Designing an antibody Fv against an Acinetobacter DUF190 domain-containing protein

A glutamate near the end of a helix is the landmark of this site, with both antibody chains gathered around it in the starting design. The target is a DUF190 domain-containing protein from an unclassified Acinetobacter, possibly just one domain of it. Every structure and binding outcome here is computed rather than measured.

Target sequence: MQGYQITFYSQLSVTQEGIPIHRWLLDVAKKMNLRGATVVNGREGLDHRGKFHSAGFFEMVDQPVLIQFILTAQESEQLFAYLKEIELELFYVKLDVEFGVIGSGE

Starting Fv: VH: EVQLQQSGAELARPGASVKLSCKASGYTSTLDLIQWVKQRPGQGLEWIGAIFIQLGTTRYIQNFKGKATLTADKSSSTAYMQLSSLASEDSAVYYCARTVLTEDTYAMEYWGQGTSVTVSS VL: DIVMTQSPASLSMAIGEKVTIRCITSTDISDEVNWYQQKPGEPPKLLISEKGTLKPGVPSRFSSSGYGTDFVFTIENMLSEDVADYYCLQSYRSLRTFGGGTKLEIK

Co-folded model of the target and the binder:
């Protein structure tokens, strides 16, 4: 199948509607019946504004988190239309991909 | 064809509350957004707020926070607006309008017929 | 909130004349302006959506142009059926705002 890999870059402390952003985005994926999303915890990172983030042992430092979607073009359009309407601000990368499930017909 | 059917006229006393309804028919979408607009007699259009029927997310303009409460019933595709603490300035026609969000449009394309609310002592 | 300053507030035009209505915005809204027509006793009707997109069934004598903060709505060759109130609306932000409206009458 043709579609997009969309990765949102955030931190563990970021919230939307009082919910951690990664859980909020998973809930959106569920409510919109999207193909799924994966949360990846980062060890360290430099964000798009140049701020450093870490999961350091001795610091309560804001840990990087990635929320990755694999979507068809239609699903991607729906997700972004919704996120734009609610004015969610997140750095993202959108890649053209081919995806599928081994052993299905798709 | 998309249609919006609004509830009938309301006559209320100052301090009371009313609950207006807006039922969407035709096809449904996860991104169905119902927007609400106020118009006092001889006045312009004033945007109140919006609700996603399926997702439940709401937005309100500052002037209507505390005045209007938006809810929805997913199973009946019906949006509701409750107006509280009614006063004379709340006497108006209230429209609901539907947007099916896409990348290209956020516009209020389909409109209900309007519900007249009259607040009198 | 984004302020939409619509002018003129009223306009009298002869049939066949060109109608021009302007909206100035308090901040850059890209091309995300919408134009509505409202006749007495009726709900508003969307004529032109974002990016100057003319809605199906709307005559081509209606158009919109502009980008950023300055937008113009035009009716070429006014007809008697164009007598109505007209409103701009920004949909750039989730909290939509209307212009003050323009009452269009026949001279």
């Amino acid at each position: 199948m043709q579609g997009y890999q969309i990765t949102f870059y955030s931190q563990l402390s970021v919230t939307q509607e009082g919910i951690p952003i990664h859980r909020w985005l998973l809930d959106v994926a569920k409510k919109m019946n999207l193909r799924g999303a994966t949360v990846v915890n980062g060890r360290e990172g430099l964000d798009h504004r140049g701020k450093f983030h870490s999961a350091g042992f001795f610091e309560m430092v804001d840990q990087p988190v990635l929320i990755q979607f694999i979507l068809t073009a239609q699903e991607s359009e729906q997700l972004f239309a919704y996120l734009k309407e609610i004015e969610l601000e997140l750095f993202y990368v959108k890649l053209d991909v081919e995806f599928g499930v081994i052993g299905s017909g798709e | 064809e998309v249609q919006l059917q609004q509830s009938g006229a309301e006559l209320a006393r100052p301090g009371a509350s009313v609950k207006l309804s807006c039922k969407a028919s035709g096809y449904t979408s996860t991104l169905d957004l119902i927007q609400w607009v106020k118009q006092r007699p001889g006045q312009g259009l004033e945007w109140i707020g919006a609700i996603f029927i399926q997702l439940g997310t709401t937005r309100y303009i500052q002037n209507f926070k505390g005045k209007a409460t938006l809810t929805a019933d997913k199973s009946s595709s019906t949006a509701y607006m409750q107006l509280s603490s009614l006063a004379s300035e709340d006497s108006a026609v209230y429209y609901c309008a539907r947007t099916v969000l896409t990348e290209d449009t956020y516009a209020m394309e389909y409109w209900g017929q309007g519900t007249s609310v009259t607040v009198s002592s | 909130d984004i302020v939409m300053t619509q002018s003129p507030a009223s306009l009298s035009m002869a049939i066949g004349e060109k109608v021009t209505i302007r909206c100035i915005t308090s901040t850059d809204i890209s091309d995300e302006v919408n134009w509505y027509q409202q006749k007495p006793g009726e709900p508003p009707k969307l004529l032109i959506s974002e990016k100057g997109t003319l809605k199906p069934g709307v005559p081509s004598r209606f158009s919109s142009s502009g980008y950023g903060t300055d937008f113009v709505f035009t009716i070429e060759n006014m007809l008697s059926e164009d007598v109505a109130d007209y409103y701009c609306l920004q949909s750039y932000r989730s909290l939509r705002t209307f212009g003050g409206g323009t009452k269009l009458e026949i001279k």

Numbering is sequential along each chain. HC and LC mark the binder's heavy and light chains, and unmarked residues belong to the target. That glutamate is Glu85, which forms a salt bridge with LC Arg96 and touches HC Leu33, HC Phe52, HC Leu101 and LC Ser94. Nearby, Tyr82, Lys31 and Met32 meet HC Leu55. Each candidate is built on the best design so far, the incumbent, and compared with it.

Alanine in place of HC Leu31, asparagine in place of HC Leu33, methionine in place of HC Leu55 and lysine in place of LC Arg93: predicted binding deteriorates versus the incumbent. The methionine reaches Val28 and the asparagine hydrogen-bonds to Glu85, but the alanine gives up leucine's packing against Gln78 and Tyr82, and HC Thr30 leaves Met32. The lost nonpolar contact may outweigh the gains.

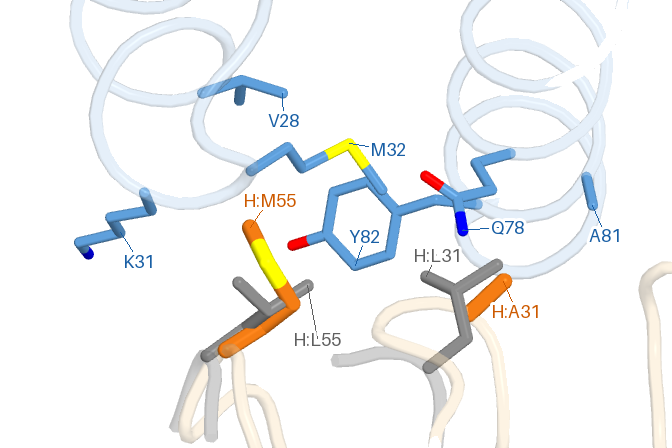
Methionine in place of HC Leu55 and alanine in place of HC Leu31 near Val28, Met32, Gln78 and Tyr82, with old side chains gray, new ones orange and target residues blue. The close-ups each come from a single predicted structure, whose polar contacts are dashed; the text counts only contacts that most of the models share.

Putting lysine in place of HC Leu33, alanine in place of HC Leu55, tyrosine in place of HC Arg59 and aspartate in place of HC Leu101 is predicted to hurt binding badly. No reliable complex emerges. Plausibly, aspartate is repelled by Glu85, and tyrosine cannot reproduce arginine's hydrogen bond to the Ile86 backbone.

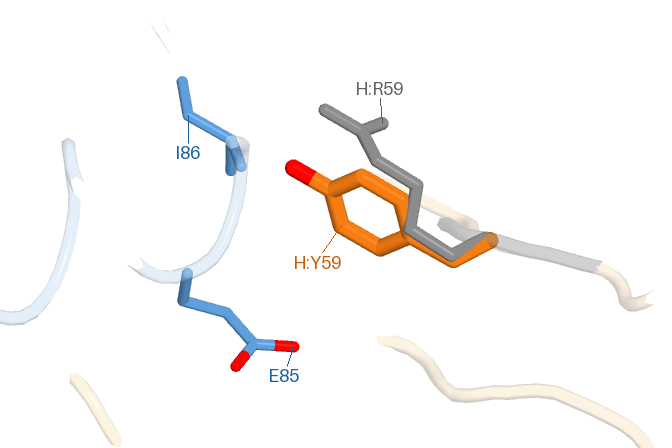
Tyrosine in place of HC Arg59, overlaid on the earlier pose beside Glu85 and Ile86.

With phenylalanine in place of HC Tyr106 and asparagine in place of LC Glu32, the modelled grip is tighter than before. The tyrosine only grazed the helix, whereas phenylalanine rests against Lys84 and Glu85, and HC Glu103 picks up Phe80. Dropping the hydroxyl may let the ring settle closer. The asparagine makes no lasting contact but removes a negative charge, which could suit this acidic site. Both mutations carry forward.

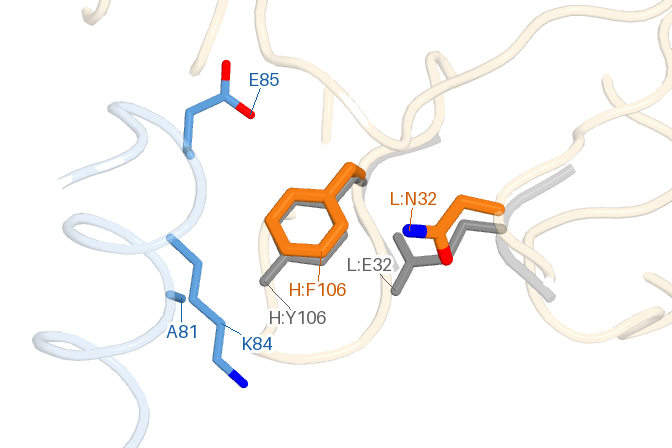
Phenylalanine in place of HC Tyr106 and asparagine in place of LC Glu32, with Ala81, Lys84 and Glu85.

Once we have asparagine in place of HC Leu33, tyrosine in place of HC Leu101, serine in place of HC Phe106 and asparagine in place of LC Asp31, the predicted interaction is severely undermined. The tyrosine hydrogen-bonds to Glu85, but HC positions 33 and 106 now hardly reach that residue, and HC Glu103 leaves Glu77 and Phe80. The new bond apparently cannot pay for the lost packing.

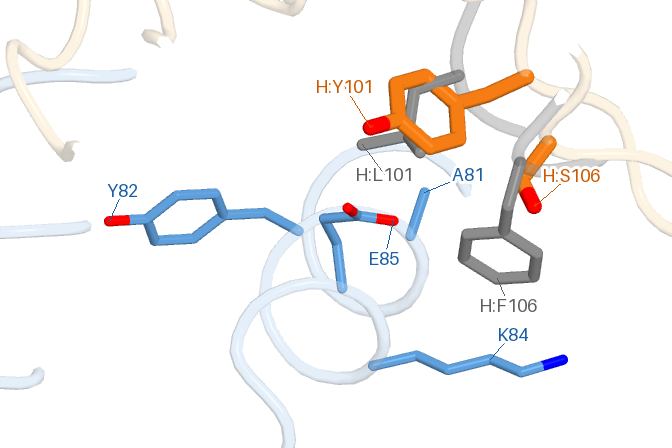
Tyrosine in place of HC Leu101 and serine in place of HC Phe106, near Ala81, Lys84 and Glu85.

Tyrosine in place of HC Leu31, leucine in place of HC Glu103, tyrosine in place of HC Phe106 and leucine in place of LC Ser94 push predicted binding sharply downward. The placement is too uncertain to read contacts from. Leucine cannot keep the salt bridge from HC Glu103 to Lys84, and a ring at HC position 31 may crowd Gln78 and Tyr82.

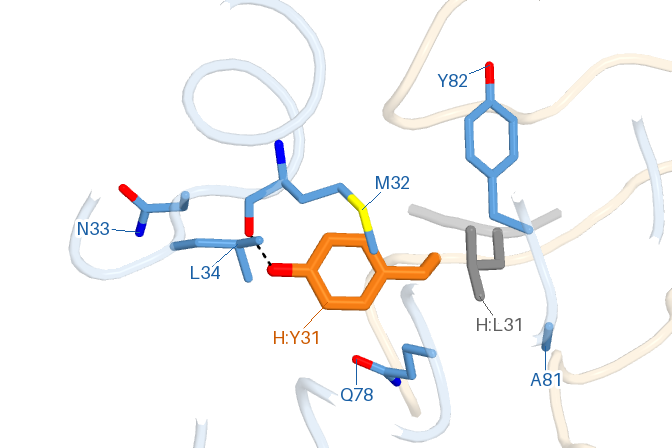
Tyrosine in place of HC Leu31, near Met32, Gln78 and Tyr82.

Proline in place of HC Leu55 and tryptophan in place of HC Thr102: computed binding deteriorates steeply, and the docking is unreliable. Proline may distort the loop facing Lys31 and Tyr82, while tryptophan adds great bulk where threonine only brushed Glu77 and Ala81.

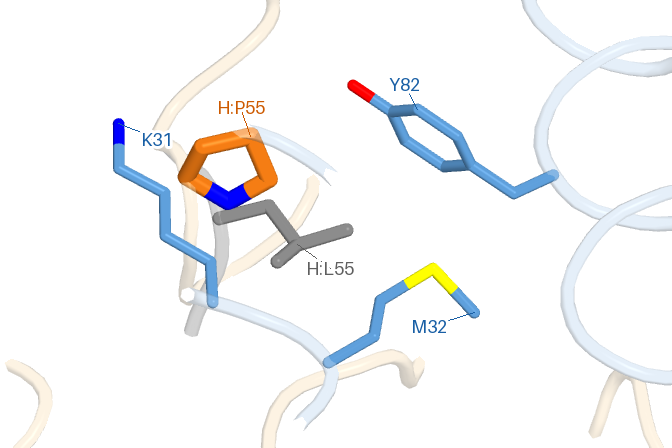
Proline in place of HC Leu55, with Lys31, Met32 and Tyr82.

Having alanine in place of HC Glu103 and tyrosine in place of LC Ser94 is expected to hurt binding greatly. Alanine loses the Lys84 salt bridge and the Phe80 contact. Tyrosine keeps the backbone hydrogen bond to Glu87 and touches Glu85, but HC Arg59 loses its bond to Ile86, perhaps displaced by the ring.

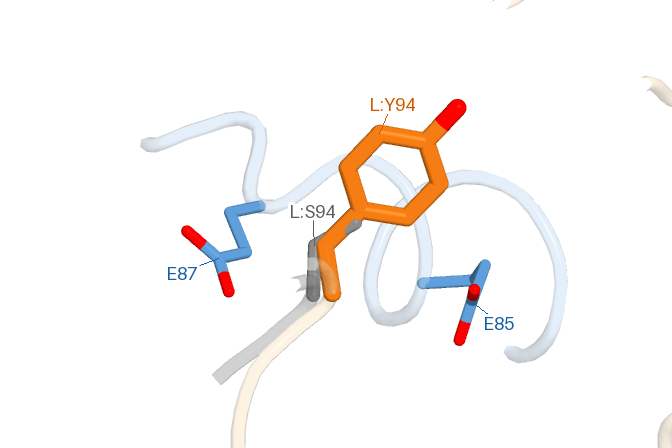
Tyrosine in place of LC Ser94, beside Glu85 and Glu87.

With isoleucine in place of HC Thr30 and glycine in place of HC Leu55, the predicted grip is looser than before. Isoleucine spreads from Met32 onto Lys31 and Tyr82, but glycine abandons those two, and HC Thr57 switches its hydrogen bond from Tyr82 to Glu17. This patch seems to want a side chain at HC position 55.

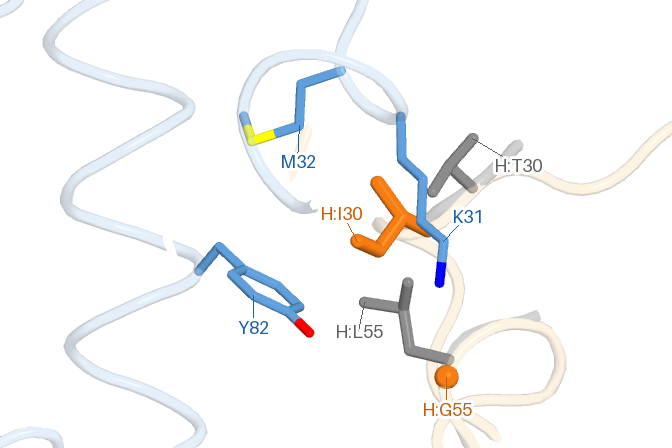
Isoleucine in place of HC Thr30 and glycine in place of HC Leu55 near Lys31, Met32 and Tyr82, with the old binder overlaid on the new pose.

Once we have proline in place of HC Thr30, valine in place of HC Leu31, methionine in place of HC Leu55 and alanine in place of LC Leu95, the modelled interaction is strengthened. Flexible, nonpolar methionine covers Val28 and Met32 as well as Lys31 and Tyr82. Proline keeps Met32, valine keeps Gln78 but not Tyr82, and alanine stays off the target, while neighboring LC Ser94 gains a hydrogen bond to Glu85. Methionine also appeared in a losing candidate, so its company probably matters. All four mutations are kept.

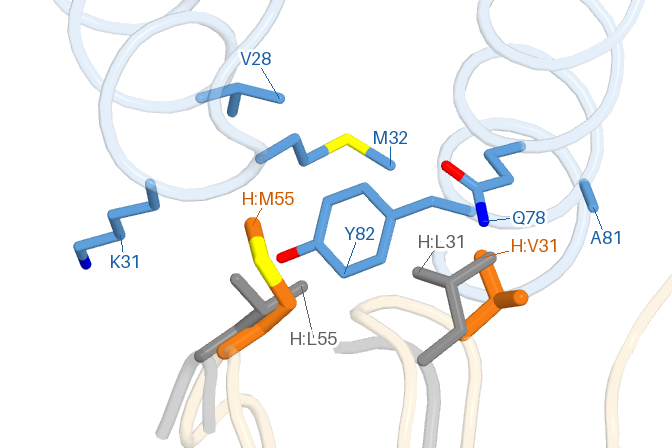
Methionine in place of HC Leu55 and valine in place of HC Leu31, with Val28, Lys31, Met32, Gln78 and Tyr82.

Basically, phenylalanine in place of HC Leu33 and glutamine in place of HC Met55 push predicted binding far downward. Glutamine keeps Tyr82 and makes a backbone hydrogen bond to Lys31, but lets go of Val28 and Met32, as might be expected of a polar tip. Phenylalanine still touches Glu85, though LC Ser94 loses a hydrogen bond there.

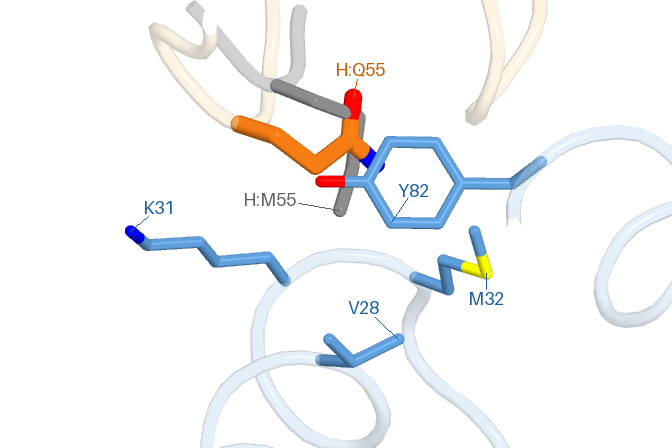
Glutamine in place of HC Met55, near Val28, Lys31, Met32 and Tyr82.

Histidine in place of HC Glu103 and lysine in place of LC Arg93: binding is predicted to deteriorate. The glutamate lay against Glu77 and Phe80 and paired with Lys84, despite the like charge of Glu77. Histidine holds none of these, making it the likelier cause, since lysine skims Glu87 just as arginine did.

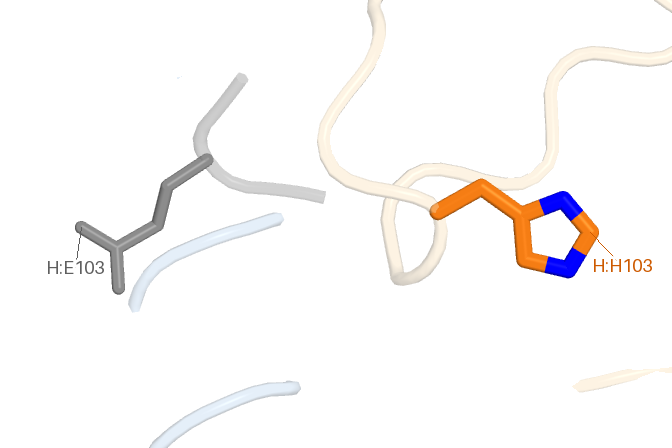
Histidine in place of HC Glu103, with the old binder overlaid on the new pose and no target residue close enough to draw.

Putting leucine in place of HC Ile53, isoleucine in place of HC Val100, leucine in place of HC Met108 and threonine in place of LC Ser91 is predicted to help binding. None steadily touches the target before or after, so any effect is presumably indirect, through loop shape. HC Val31 gains Tyr82, HC Phe106 regains Glu85, and HC Arg59 forms a salt bridge with Glu87, although HC Glu103 loses its bridge to Lys84. This becomes the incumbent.

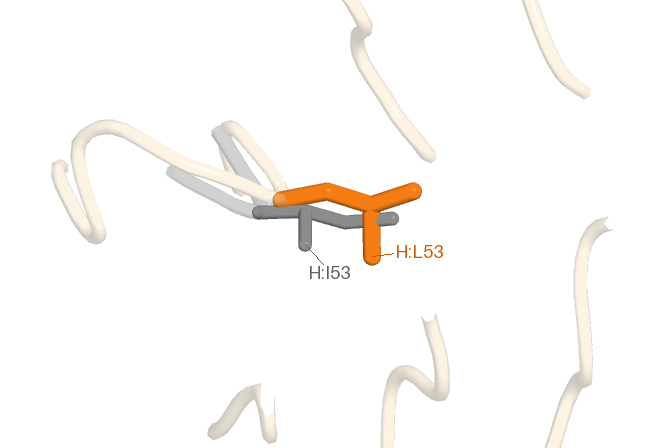
Leucine in place of HC Ile53, with no target residue near enough to show.

With tyrosine in place of HC Ser29, valine in place of HC Met55, valine in place of HC Thr57 and phenylalanine in place of HC Leu101, the computed grip is much looser. No trustworthy arrangement is found. Valine lacks both threonine's hydroxyl for bonding to Tyr82 and methionine's reach toward Val28, which may explain part of the drop.

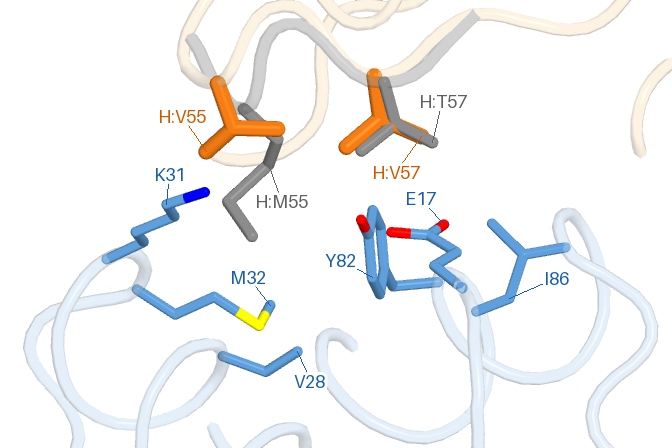
Valine in place of both HC Met55 and HC Thr57, overlaid on the earlier pose near Val28, Met32 and Tyr82.

Once we have phenylalanine in place of HC Val31, valine in place of HC Phe52, tryptophan in place of HC Met55 and glutamine in place of LC Ser94, the predicted interaction is badly undermined. The docking is uncertain. Two large rings might crowd Tyr82, while valine removes the ring that lay against it and Glu85.

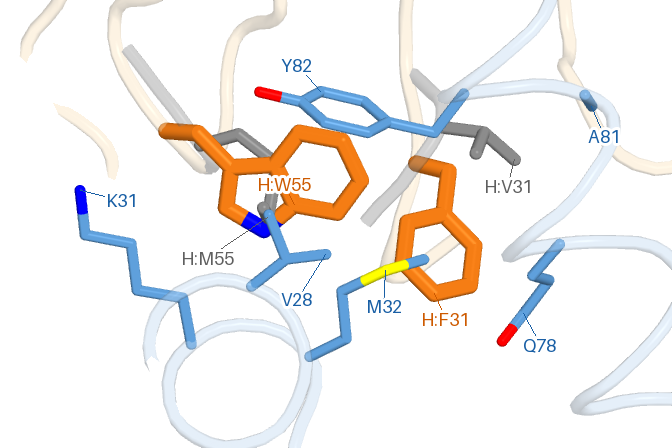
Tryptophan in place of HC Met55 and phenylalanine in place of HC Val31, overlaid on the earlier pose near Met32, Gln78 and Tyr82.

Alanine in place of HC Pro30, leucine in place of HC Met55, histidine in place of HC Phe106 and proline in place of LC Ala95 push expected binding far downward. Alanine keeps Met32, but leucine misses Val28 and histidine only grazes Lys84 and Glu85. LC Ser94 loses its hydrogen bonds to Glu85, possibly because the adjacent proline reshapes the loop.

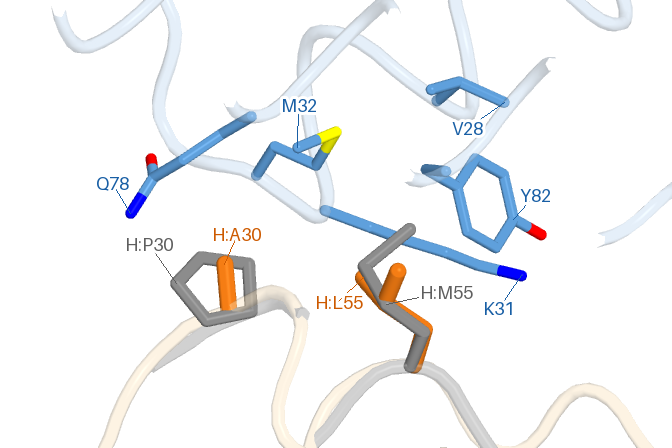
Leucine in place of HC Met55 and alanine in place of HC Pro30, with Val28, Lys31, Met32 and Tyr82.

Phenylalanine in place of HC Leu33, arginine in place of HC Met55, phenylalanine in place of HC Arg59 and leucine in place of HC Phe106: predicted binding deteriorates heavily, leaving no dependable complex. A ring cannot supply HC Arg59's bonds to Ile86 and Glu87, and the new arginine would bring positive charge near Lys31.

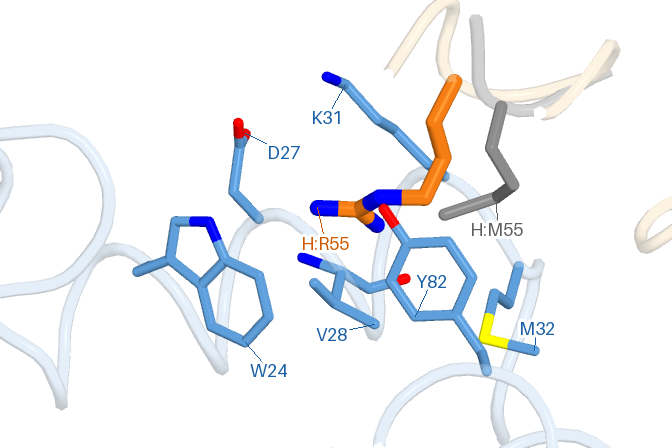
Arginine in place of HC Met55, overlaid on the earlier pose near Val28, Lys31, Met32 and Tyr82.

Having leucine in place of HC Val31, lysine in place of HC Arg59, phenylalanine in place of HC Leu101 and arginine in place of LC Ser94 is predicted to hurt binding severely. Leucine keeps valine's partners. Lysine retains the Glu87 salt bridge but loses Ile86, phenylalanine loses Ala81, the new arginine gives up serine's bonds to Glu85, and HC Glu103 leaves Glu77 and Phe80. Positive charge appears to be no substitute for fit.

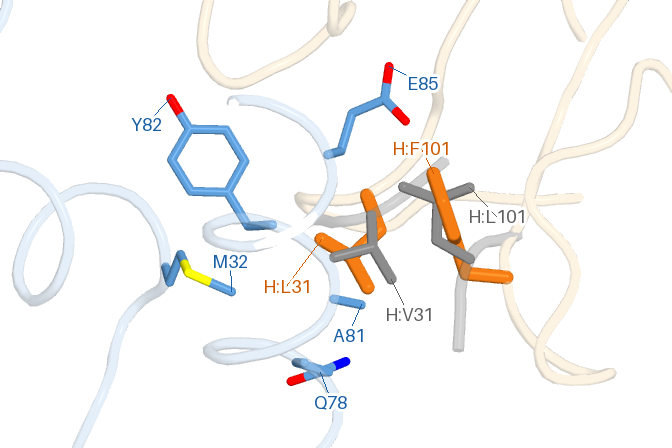
Leucine in place of HC Val31 and phenylalanine in place of HC Leu101, with Gln78, Ala81, Tyr82 and Glu85.

With tyrosine in place of HC Pro30, methionine in place of HC Val31, threonine in place of HC Leu101 and leucine in place of LC Ser94, the modelled grip is far looser. The binding position is unresolved. Leucine has no hydroxyl to offer Glu85, threonine may fall short of Ala81, and the larger residues could crowd Met32 and Gln78.

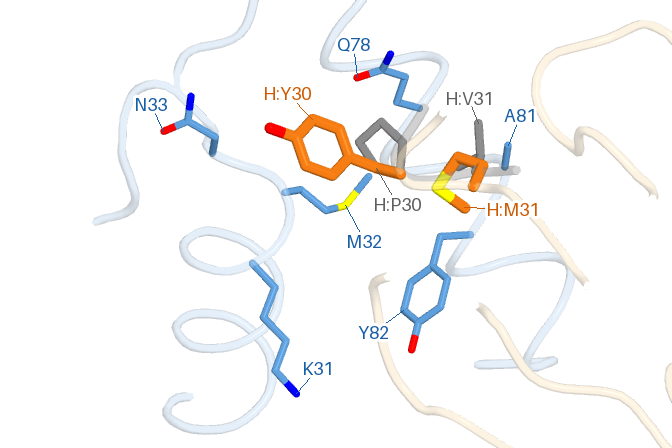
Methionine in place of HC Val31 and tyrosine in place of HC Pro30, near Met32, Gln78 and Tyr82.

The best design overall is the incumbent that introduced HC Leu53, HC Ile100, HC Leu108 and LC Thr91 on top of the earlier kept mutations. Its predicted binding is far better than the start's, and its interface is modelled with confidence.

Final Fv: VH: EVQLQQSGAELARPGASVKLSCKASGYTSPVDLIQWVKQRPGQGLEWIGAIFLQMGTTRYIQNFKGKATLTADKSSSTAYMQLSSLASEDSAVYYCARTILTEDTFALEYWGQGTSVTVSS VL: DIVMTQSPASLSMAIGEKVTIRCITSTDISDNVNWYQQKPGEPPKLLISEKGTLKPGVPSRFSSSGYGTDFVFTIENMLSEDVADYYCLQTYRSARTFGGGTKLEIK

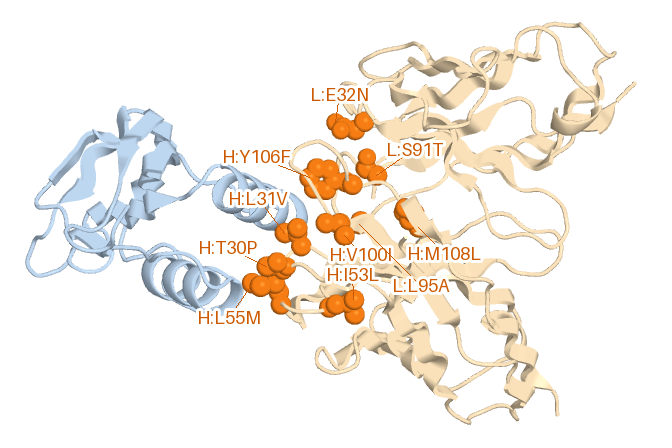
The whole final complex, with the target pale blue, the binder pale orange and side chains that differ from the start as orange spheres.

So what does this target want? Mutations always came in groups, so individual preferences are inferences. Around Glu85, the predictions favor nonpolar packing from HC Phe52, HC Leu101 and HC Phe106, a salt bridge from LC Arg96, and a small hydrogen-bonding serine at LC position 94. Across Val28, Lys31, Met32, Gln78 and Tyr82, they favor flexible HC Met55, compact HC Pro30 and HC Val31, and the hydroxyl of HC Thr57. At the edges, they favor HC Arg59 for Ile86 and Glu87, and HC Glu103 against Glu77, Phe80 and Lys84. Conservative changes behind the interface are also worth trying. The predictions argue against rings at HC positions 30, 31, 33 and 101, larger side chains at LC position 94, and tiny, polar or bulky residues at HC position 55.